# Editing an antibody Fv against a Spirochaetota HPt domain

A single tyrosine stands out among the glutamates, lysines and aliphatic side chains of a mostly helical site on the target, an HPt domain-containing protein from Spirochaetota. The binder is an antibody Fv. Nothing here is measured in a laboratory: the structures and the outcome of every edit are computed predictions.

Target sequence: MEHFDKIALIKRVKNNDSLLSKLIEIAKEDIPEDIKTLEIQFKNAEYSKMKETAHSIKGTGLNMSFDYLAEIALELEKINETEYNSIPELITSLKNEFALLLKEL

Starting design: VH: EVQLVESGGGLVQPGGSLRLSCAASGFTVRDHAIHWVRQAPGKGLEWVGLILPKFGQIIYDPKFQDRATISADNSKNTAYLQMNSLRAEDTAVYYCARQADGSLAYWGQGTLVTVSS VL: DIQMTQSPSSLSASVGDRVTITCRASRDINDYLNWYQQKPGKAPKVLIYYADKLQEGVPSRFSGSGSGTDYTLTISSLQPEDFATYYCLQMYDPVLTFGQGTKVEIK

Structure prediction before any mutation:
Amino acid sequence: MEHFDKIALIKRVKNNDSLLSKLIEIAKEDIPEDIKTLEIQFKNAEYSKMKETAHSIKGTGLNMSFDYLAEIALELEKINETEYNSIPELITSLKNEFALLLKEL
Amino acid sequence: EVQLVESGGGLVQPGGSLRLSCAASGFTVRDHAIHWVRQAPGKGLEWVGLILPKFGQIIYDPKFQDRATISADNSKNTAYLQMNSLRAEDTAVYYCARQADGSLAYWGQGTLVTVSS
Amino acid sequence: DIQMTQSPSSLSASVGDRVTITCRASRDINDYLNWYQQKPGKAPKVLIYYADKLQEGVPSRFSGSGSGTDYTLTISSLQPEDFATYYCLQMYDPVLTFGQGTKVEIK
Repeated sequence: MEHFDKIALIKRVKNNDSLLSKLIEIAKEDIPEDIKTLEIQFKNAEYSKMKETAHSIKGTGLNMSFDYLAEIALELEKINETEYNSIPELITSLKNEFALLLKEL
Repeated sequence: EVQLVESGGGLVQPGGSLRLSCAASGFTVRDHAIHWVRQAPGKGLEWVGLILPKFGQIIYDPKFQDRATISADNSKNTAYLQMNSLRAEDTAVYYCARQADGSLAYWGQGTLVTVSS
Repeated sequence: DIQMTQSPSSLSASVGDRVTITCRASRDINDYLNWYQQKPGKAPKVLIYYADKLQEGVPSRFSGSGSGTDYTLTISSLQPEDFATYYCLQMYDPVLTFGQGTKVEIK
């Protein structure tokens, strides 16, 4: 598992460089906005909405071949009430993963 | 029951290298962020970096990035900090700490590194 | 690279005094702020996380407040065992940074 499986993404967009560039720029803008939304939802104890935002981040991760981002988002999406005290750690992991991805994009 | 024990400190000459160990018990190193923090004598706390093996994350303070390597060996339940090109200002107590609940909740006792000619 | 500035650098207070220590971040850190206590020769101990959450086992005389860039640690009635150095830590940025510390001395 890699932070960014670039080969898989290139294959998914059928070597279309223009589409690849557009998708990367959209992800660079959407991911930090979604993480911020997720943080606000957590602070407001809006856990159902938080899980919907996590689902969206997971979708972006799978679409872009950001495998670790998708894995972290899946953990947030599936989190049980007895584990809610681990949500801050998972949010931190999302932010760290995005910072690592930016260095490769 | 969670414990962290640093080792590998001691006297090192300028320009030298060292590898510090952070042996963990009561939890699995793979599943938690392990941080390295140092403190020069009479000075404040300084964050060096972290590893979270589960998600392949290794992050450094940029001032250490070109001479520090953080790693983990899951079979030994141990994290490591390798420091190269040591200088006198690297003299410090080095701590490892485990992240929990949005903080550095568990700390080792520290290991002293002295860089002196 | 978020800078954390603590005030004051040191203070002297008597047992029973109310003590406040402030920490200012160079950017909004969205409550990702911890407070640590350190006694000589010992590792730091977390008191407060996420700006205002009291760590288990920490006395209720410790409290945290603030938001955005400005955060405060309050000791409501200083006790002899509170004689220590206190640090804030931001965990909002992937690169973590401590404040420079505040030494609390008993008069």

Binder residues are labelled VH or VL and numbered sequentially along each chain, not by an antibody numbering scheme. Each round makes one edit to the running best, initially the starting design.

In the starting model, CDR-H2 lies against the target surface around Tyr68, Glu75 and Leu100. CDR-H3 gathers around target Glu89, while the VL loops reach target Lys43, Lys95, Asn96 and Ala99.

## Round 1: VH I59N

The sequence containing VH I59N is predicted to bind the target much more loosely. VH Ile59, in CDR-H2, packs against target Asn96 and Leu100, whereas the asparagine variant cannot be placed on the target with confidence. A polar amide is probably a poor substitute for a branched hydrocarbon beside a leucine. Ile59 stays.

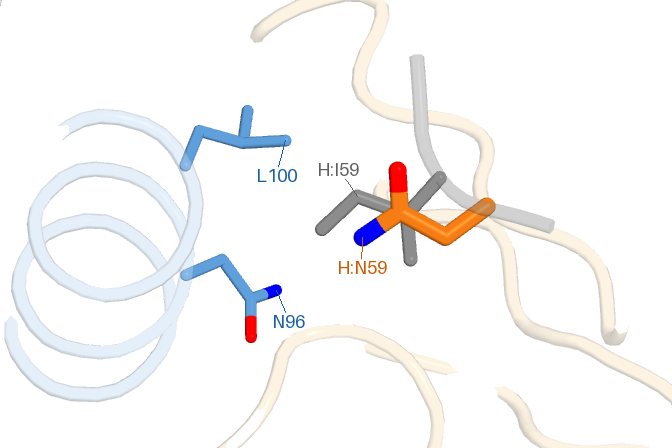
VH I59N beside target Asn96 and Leu100, with the old side chain in gray, the new one in orange and target residues in blue. Dashes in these pictures mark polar contacts in a single prediction; the text counts only contacts that most of the models share.

## Round 2: VL P94T

Predicted binding under VL P94T is essentially preserved. Threonine at this CDR-L3 position rests on target Asn96 and Ala99, just as proline does, which suggests that either compact side chain can fill the space. Elsewhere, VH Phe55 gains contact with target Leu90, and VH Asp101 loses its backbone hydrogen bond to target Glu89. The edit is not carried forward.

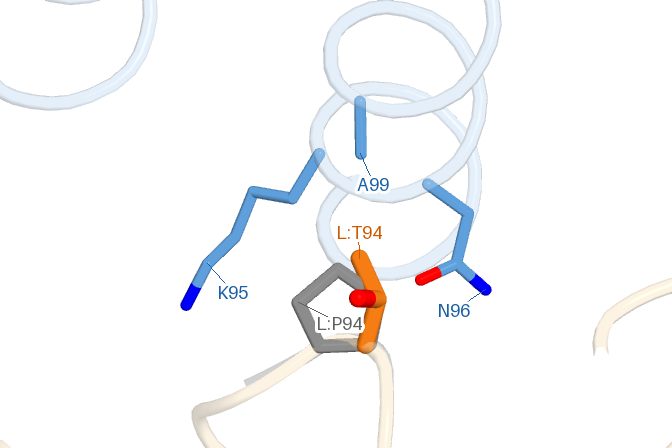
VL P94T with target Lys95, Asn96 and Ala99.

## Round 3: VH F55T

The computed consequence of VH F55T for complex formation is a large loss. VH Phe55, in CDR-H2, spreads its ring across target Tyr68, Glu71, Ile72, Glu75 and Ser93. With threonine, no reliable binding arrangement emerges. So short a side chain presumably cannot cover the same surface, and the phenylalanine is kept.

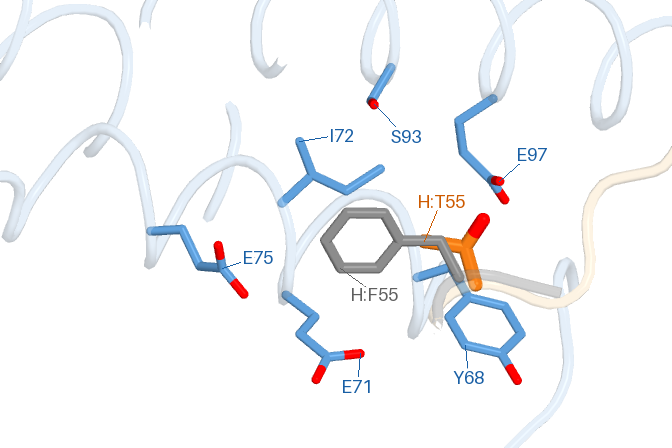
VH F55T, laid onto the earlier design's pose, with target Tyr68, Glu71, Ile72, Glu75, Ser93 and Glu97.

## Round 4: VH F55K

Set against the running best, the VH F55K variant is predicted to bind far worse. Lysine might seem suited to target Glu71 and Glu75, but the model finds no convincing complex. The likely reading is that a flexible, charged chain cannot replace the flat face that phenylalanine presents to target Ile72 and its neighbours. The edit is dropped.

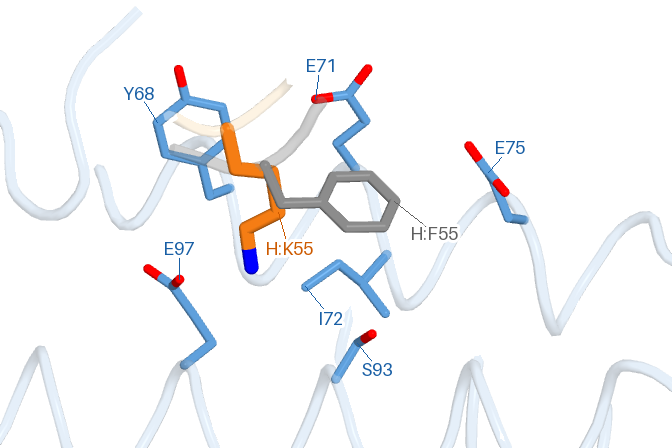
VH F55K, superimposed on the earlier design's pose, among target Tyr68, Glu71, Ile72, Glu75, Ser93 and Glu97.

## Round 5: VH D101T

The sequence containing VH D101T is expected to bind more tightly. This CDR-H3 residue hydrogen-bonds to target Glu89 through its backbone both before and after the edit, and VH Phe55 now also touches target Leu90. That added contact appears in round 2 without benefit, so a more plausible explanation is the removal of a negative charge next to the glutamate. The variant becomes the running best.

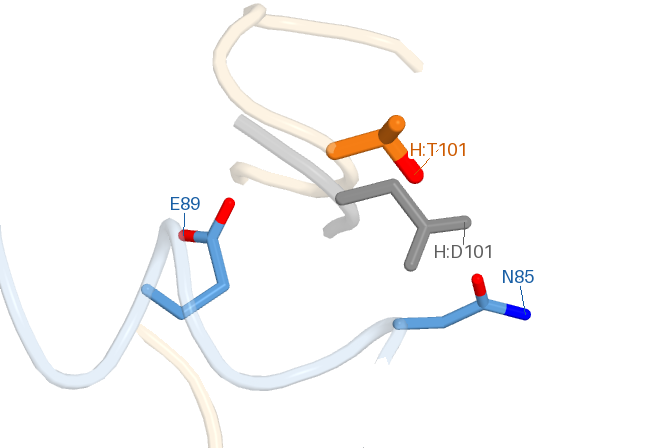
VH D101T near target Asn85 and Glu89.

## Round 6: VH F55I

Modelled binding under VH F55I is severely impaired. In the running best, VH Phe55 contacts target Glu71, Ile72, Glu75, Leu90 and Ser93, while the isoleucine variant has no dependable pose. Isoleucine is hydrophobic but shorter and branched close to the backbone, so hydrophobicity alone appears insufficient. Phe55 is retained.

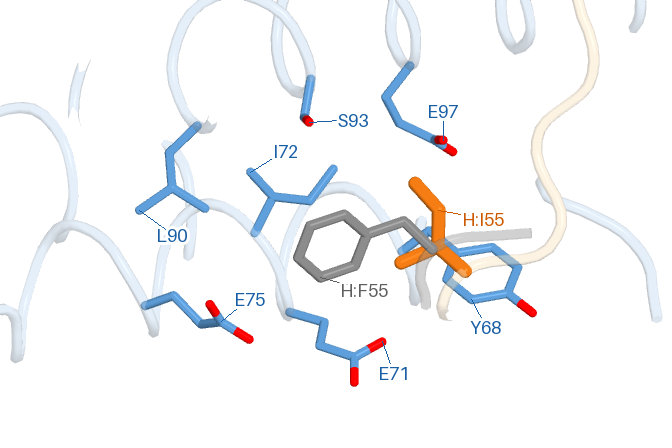
VH F55I, laid onto the earlier design's pose, with target Tyr68, Glu71, Ile72, Glu75, Leu90, Ser93 and Glu97.

## Round 7: VH G56N

For VH G56N, the predicted effect on complex formation is a gain. VH Gly56, in CDR-H2, offers only a backbone hydrogen bond to target His3, a loop residue. Asparagine keeps that bond and adds packing against target Tyr68, which VH Phe55 also touches in this model. Asparagine tolerates many of the backbone conformations that glycine adopts, so it may add surface without straining the loop. The edit joins D101T in the running best.

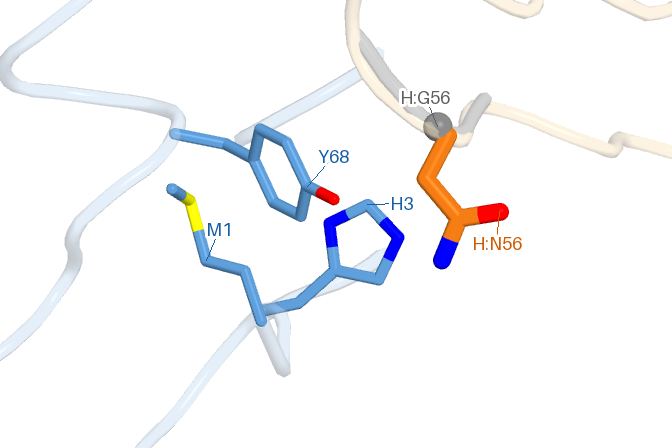
VH G56N with target Met1, His3 and Tyr68.

## Round 8: VH K54S

The VH K54S variant is judged a far worse binder than the running best in the prediction. VH Lys54, in CDR-H2, forms a salt bridge with target Glu75; with serine, the placement of the Fv becomes uncertain. Serine has neither the charge nor the reach for that pairing, which probably helps anchor the loop on this acidic surface. The lysine stays.

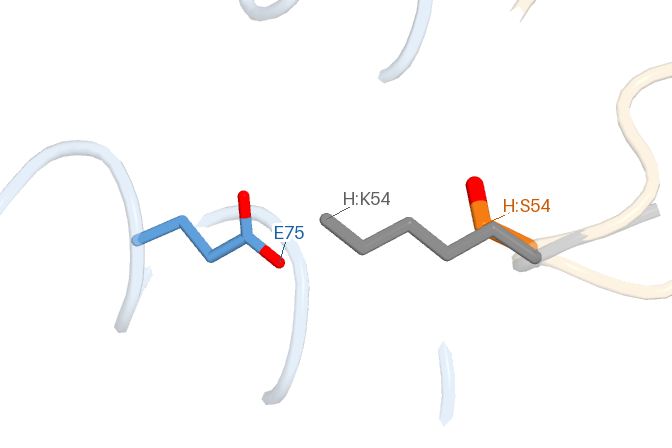
VH K54S, superimposed on the earlier design's pose, opposite target Glu75.

## Round 9: VH F55I

The sequence containing VH F55I, now alongside VH Asn56, is predicted to bind much more loosely. The phenylalanine it replaces touches target Tyr68, Glu71, Ile72, Glu75, Leu90 and Ser93, and again no trustworthy complex results. The added packing next door does not appear to compensate for the missing ring, and the edit is discarded.

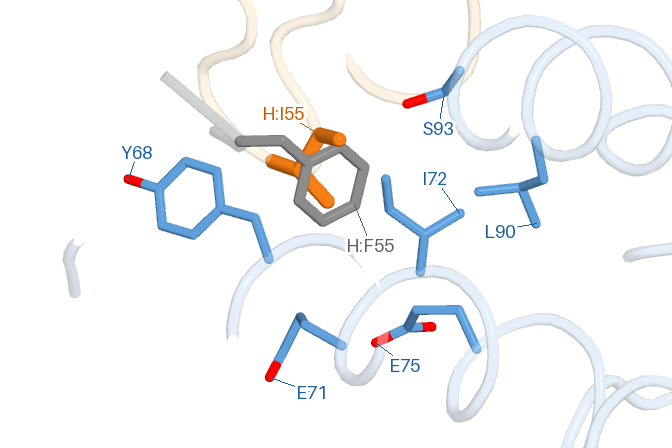
VH F55I among target Tyr68, Glu71, Ile72, Glu75, Leu90 and Ser93.

## Round 10: VL Y50D

Computed binding under VL Y50D is about the same. Neither tyrosine nor aspartate at this CDR-L2 position makes a persistent target contact, so the new charge finds no steady partner. VH Gln99 and Thr101 lose their contacts with target Glu89 at no evident cost, hinting that these particular contacts are dispensable. The running best is unchanged.

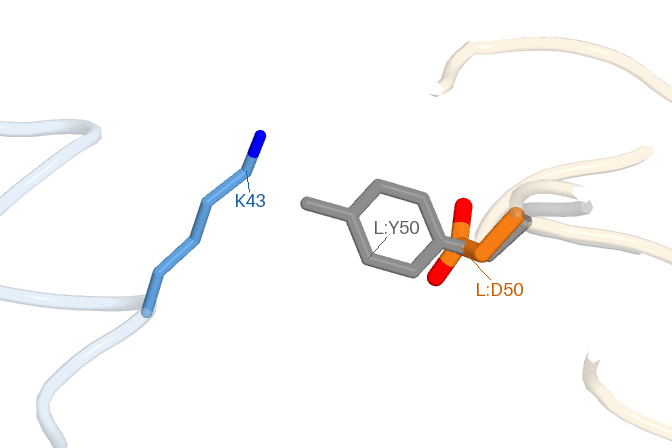
VL Y50D and target Lys43.

## Round 11: VH N56D

VH N56D makes no appreciable difference to predicted complex formation. Aspartate keeps both the backbone hydrogen bond to target His3 and the packing on target Tyr68. The two side chains are nearly identical in shape, suggesting that size matters more than charge here. Asn56 remains in place.

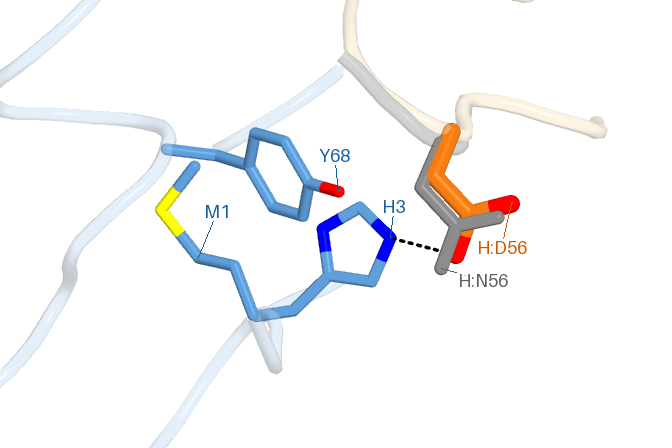
VH N56D with target Met1, His3 and Tyr68.

## Round 12: VH N56Y

Compared with the running best, the VH N56Y variant is expected to bind worse. Tyrosine preserves the contacts with target His3 and Tyr68 and reaches target Met1, while VL Tyr32 gains packing on target Glu39. However, VH Phe55 loses touch with target Tyr68. The bulky ring may suit this part of the loop less well than asparagine or aspartate, although the contacts alone do not settle the cause. The edit is not kept.

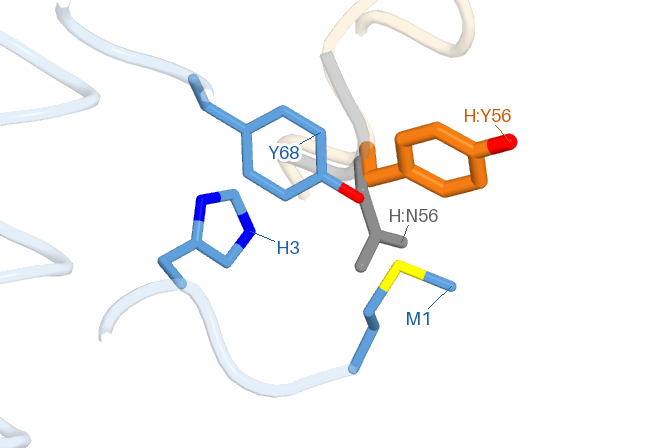
VH N56Y beside target Met1, His3 and Tyr68.

## Round 13: VH F55L

The sequence containing VH F55L is modelled as binding far more loosely. The broad contact of VH Phe55, from target Tyr68 to Leu90 and Ser93, gives way to a complex with no well-defined arrangement. Leucine branches at the same carbon as phenylalanine but is smaller and not flat, which points again to the ring itself. Phe55 stays.

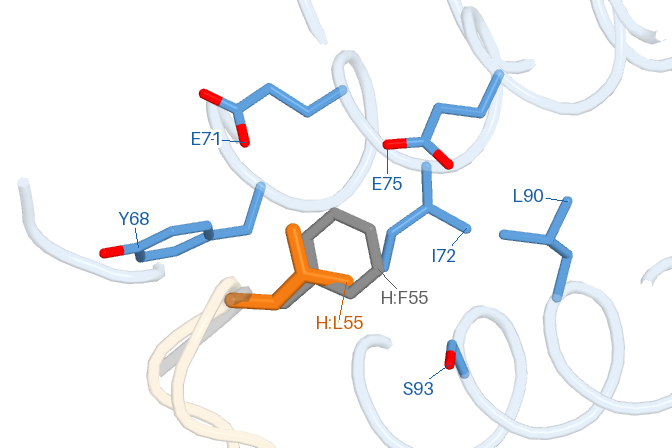
VH F55L, laid onto the earlier design's pose, with target Tyr68, Glu71, Ile72, Glu75, Leu90 and Ser93.

## Round 14: VH L52H

Predicted binding under VH L52H is improved. Leucine and histidine at this CDR-H2 position both merely graze target Ser93, so direct contact does not explain the result. Nearby, VH His32 gains a hydrogen bond to target Glu89, and VH Gln99 packs on and hydrogen-bonds to target Thr92. VH Gln99 and Gly102 give up their hydrogen bonds to target Glu89, and VH Phe55 leaves target Tyr68. The histidine may act indirectly, by resettling the neighbouring loops. It is carried into the running best.

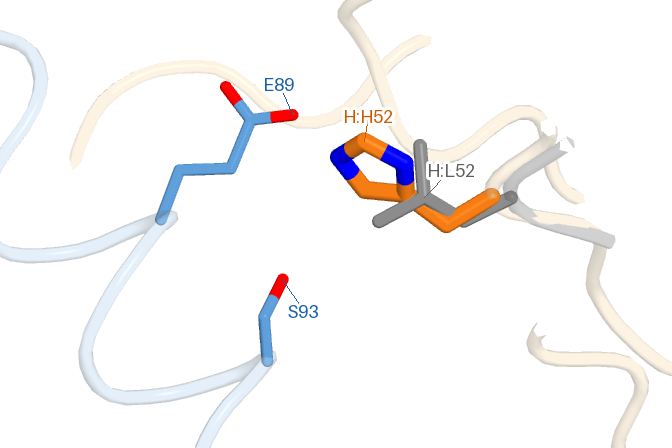
VH L52H near target Glu89 and Ser93.

## Round 15: VH F55M

The predicted result of VH F55M is a large loss in complex formation. Methionine still packs on target Glu71 and Ile72, but misses target Glu75, Leu90 and Ser93, all of which phenylalanine reaches. VH Gln99 also loses its packing on target Thr92. A slender, flexible side chain seems to cover only part of the ring's footprint, and the edit is dropped.

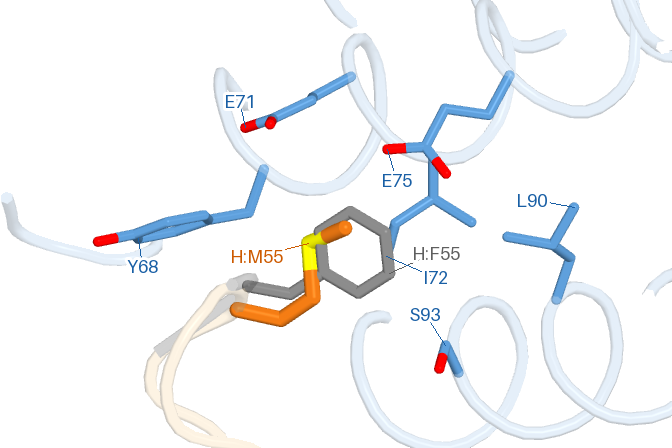
VH F55M with target Tyr68, Glu71, Ile72, Glu75, Leu90 and Ser93.

## Round 16: VH F55I

The VH F55I variant of the running best, which now includes VH His52, is computed to bind far worse. Of the phenylalanine's partners, isoleucine retains only target Ile72. VH Gln57 loses its hydrogen bond to target Glu97 and its packing on target Leu100, and VH Gln99 no longer packs on target Thr92. Removing the ring thus seems to loosen the surrounding interface too. Phe55 is retained.

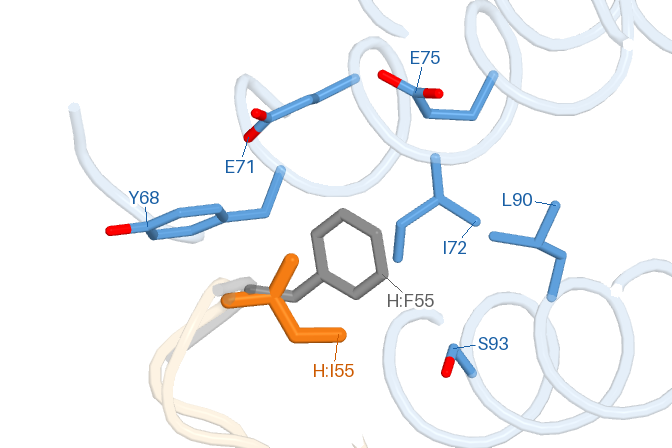
VH F55I beside target Tyr68, Glu71, Ile72, Glu75, Leu90 and Ser93.

## The design carrying VH L52H/G56N/D101T

The best design overall combines VH L52H/G56N/D101T with an unchanged VL. It is predicted to bind far better than the starting design, and its interface is modelled with confidence.

Final design: VH: EVQLVESGGGLVQPGGSLRLSCAASGFTVRDHAIHWVRQAPGKGLEWVGLIHPKFNQIIYDPKFQDRATISADNSKNTAYLQMNSLRAEDTAVYYCARQATGSLAYWGQGTLVTVSS VL: DIQMTQSPSSLSASVGDRVTITCRASRDINDYLNWYQQKPGKAPKVLIYYADKLQEGVPSRFSGSGSGTDYTLTISSLQPEDFATYYCLQMYDPVLTFGQGTKVEIK

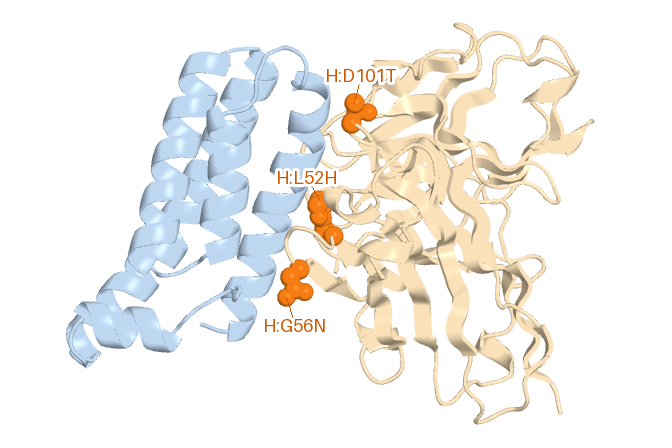
The whole final complex, with the target in pale blue, the binder in pale orange and side chains that differ from the start as orange spheres.

## What this target wants from a binder

The predictions favor an interface carried by CDR-H2: phenylalanine at VH 55 over target Ile72, Leu90 and their neighbours, a long positive side chain at VH 54 for target Glu75, and a hydrophobic one at VH 59 against target Asn96 and Leu100. Around this core, they favor a compact asparagine or aspartate at VH 56 beside target Tyr68, histidine over leucine at VH 52, and neutral threonine over aspartate at VH 101, near target Glu89.

In the final model, support comes from VH His32 at target Glu89, VH Gln57 at target Ser93, Glu97 and Leu100, VH Gln99 at target Glu89 and Thr92, VL Asp31 at target Lys43, and VL Tyr32 at target Glu39. None of these binder residues is tested by an edit. VL 50 and VL 94 each tolerate the one substitution tried.

The predictions argue against serine at VH 54, asparagine at VH 59 and a bulky tyrosine at VH 56. Most consistently, they disfavor non-aromatic side chains at VH 55, even hydrophobic ones; other aromatic residues there remain untested.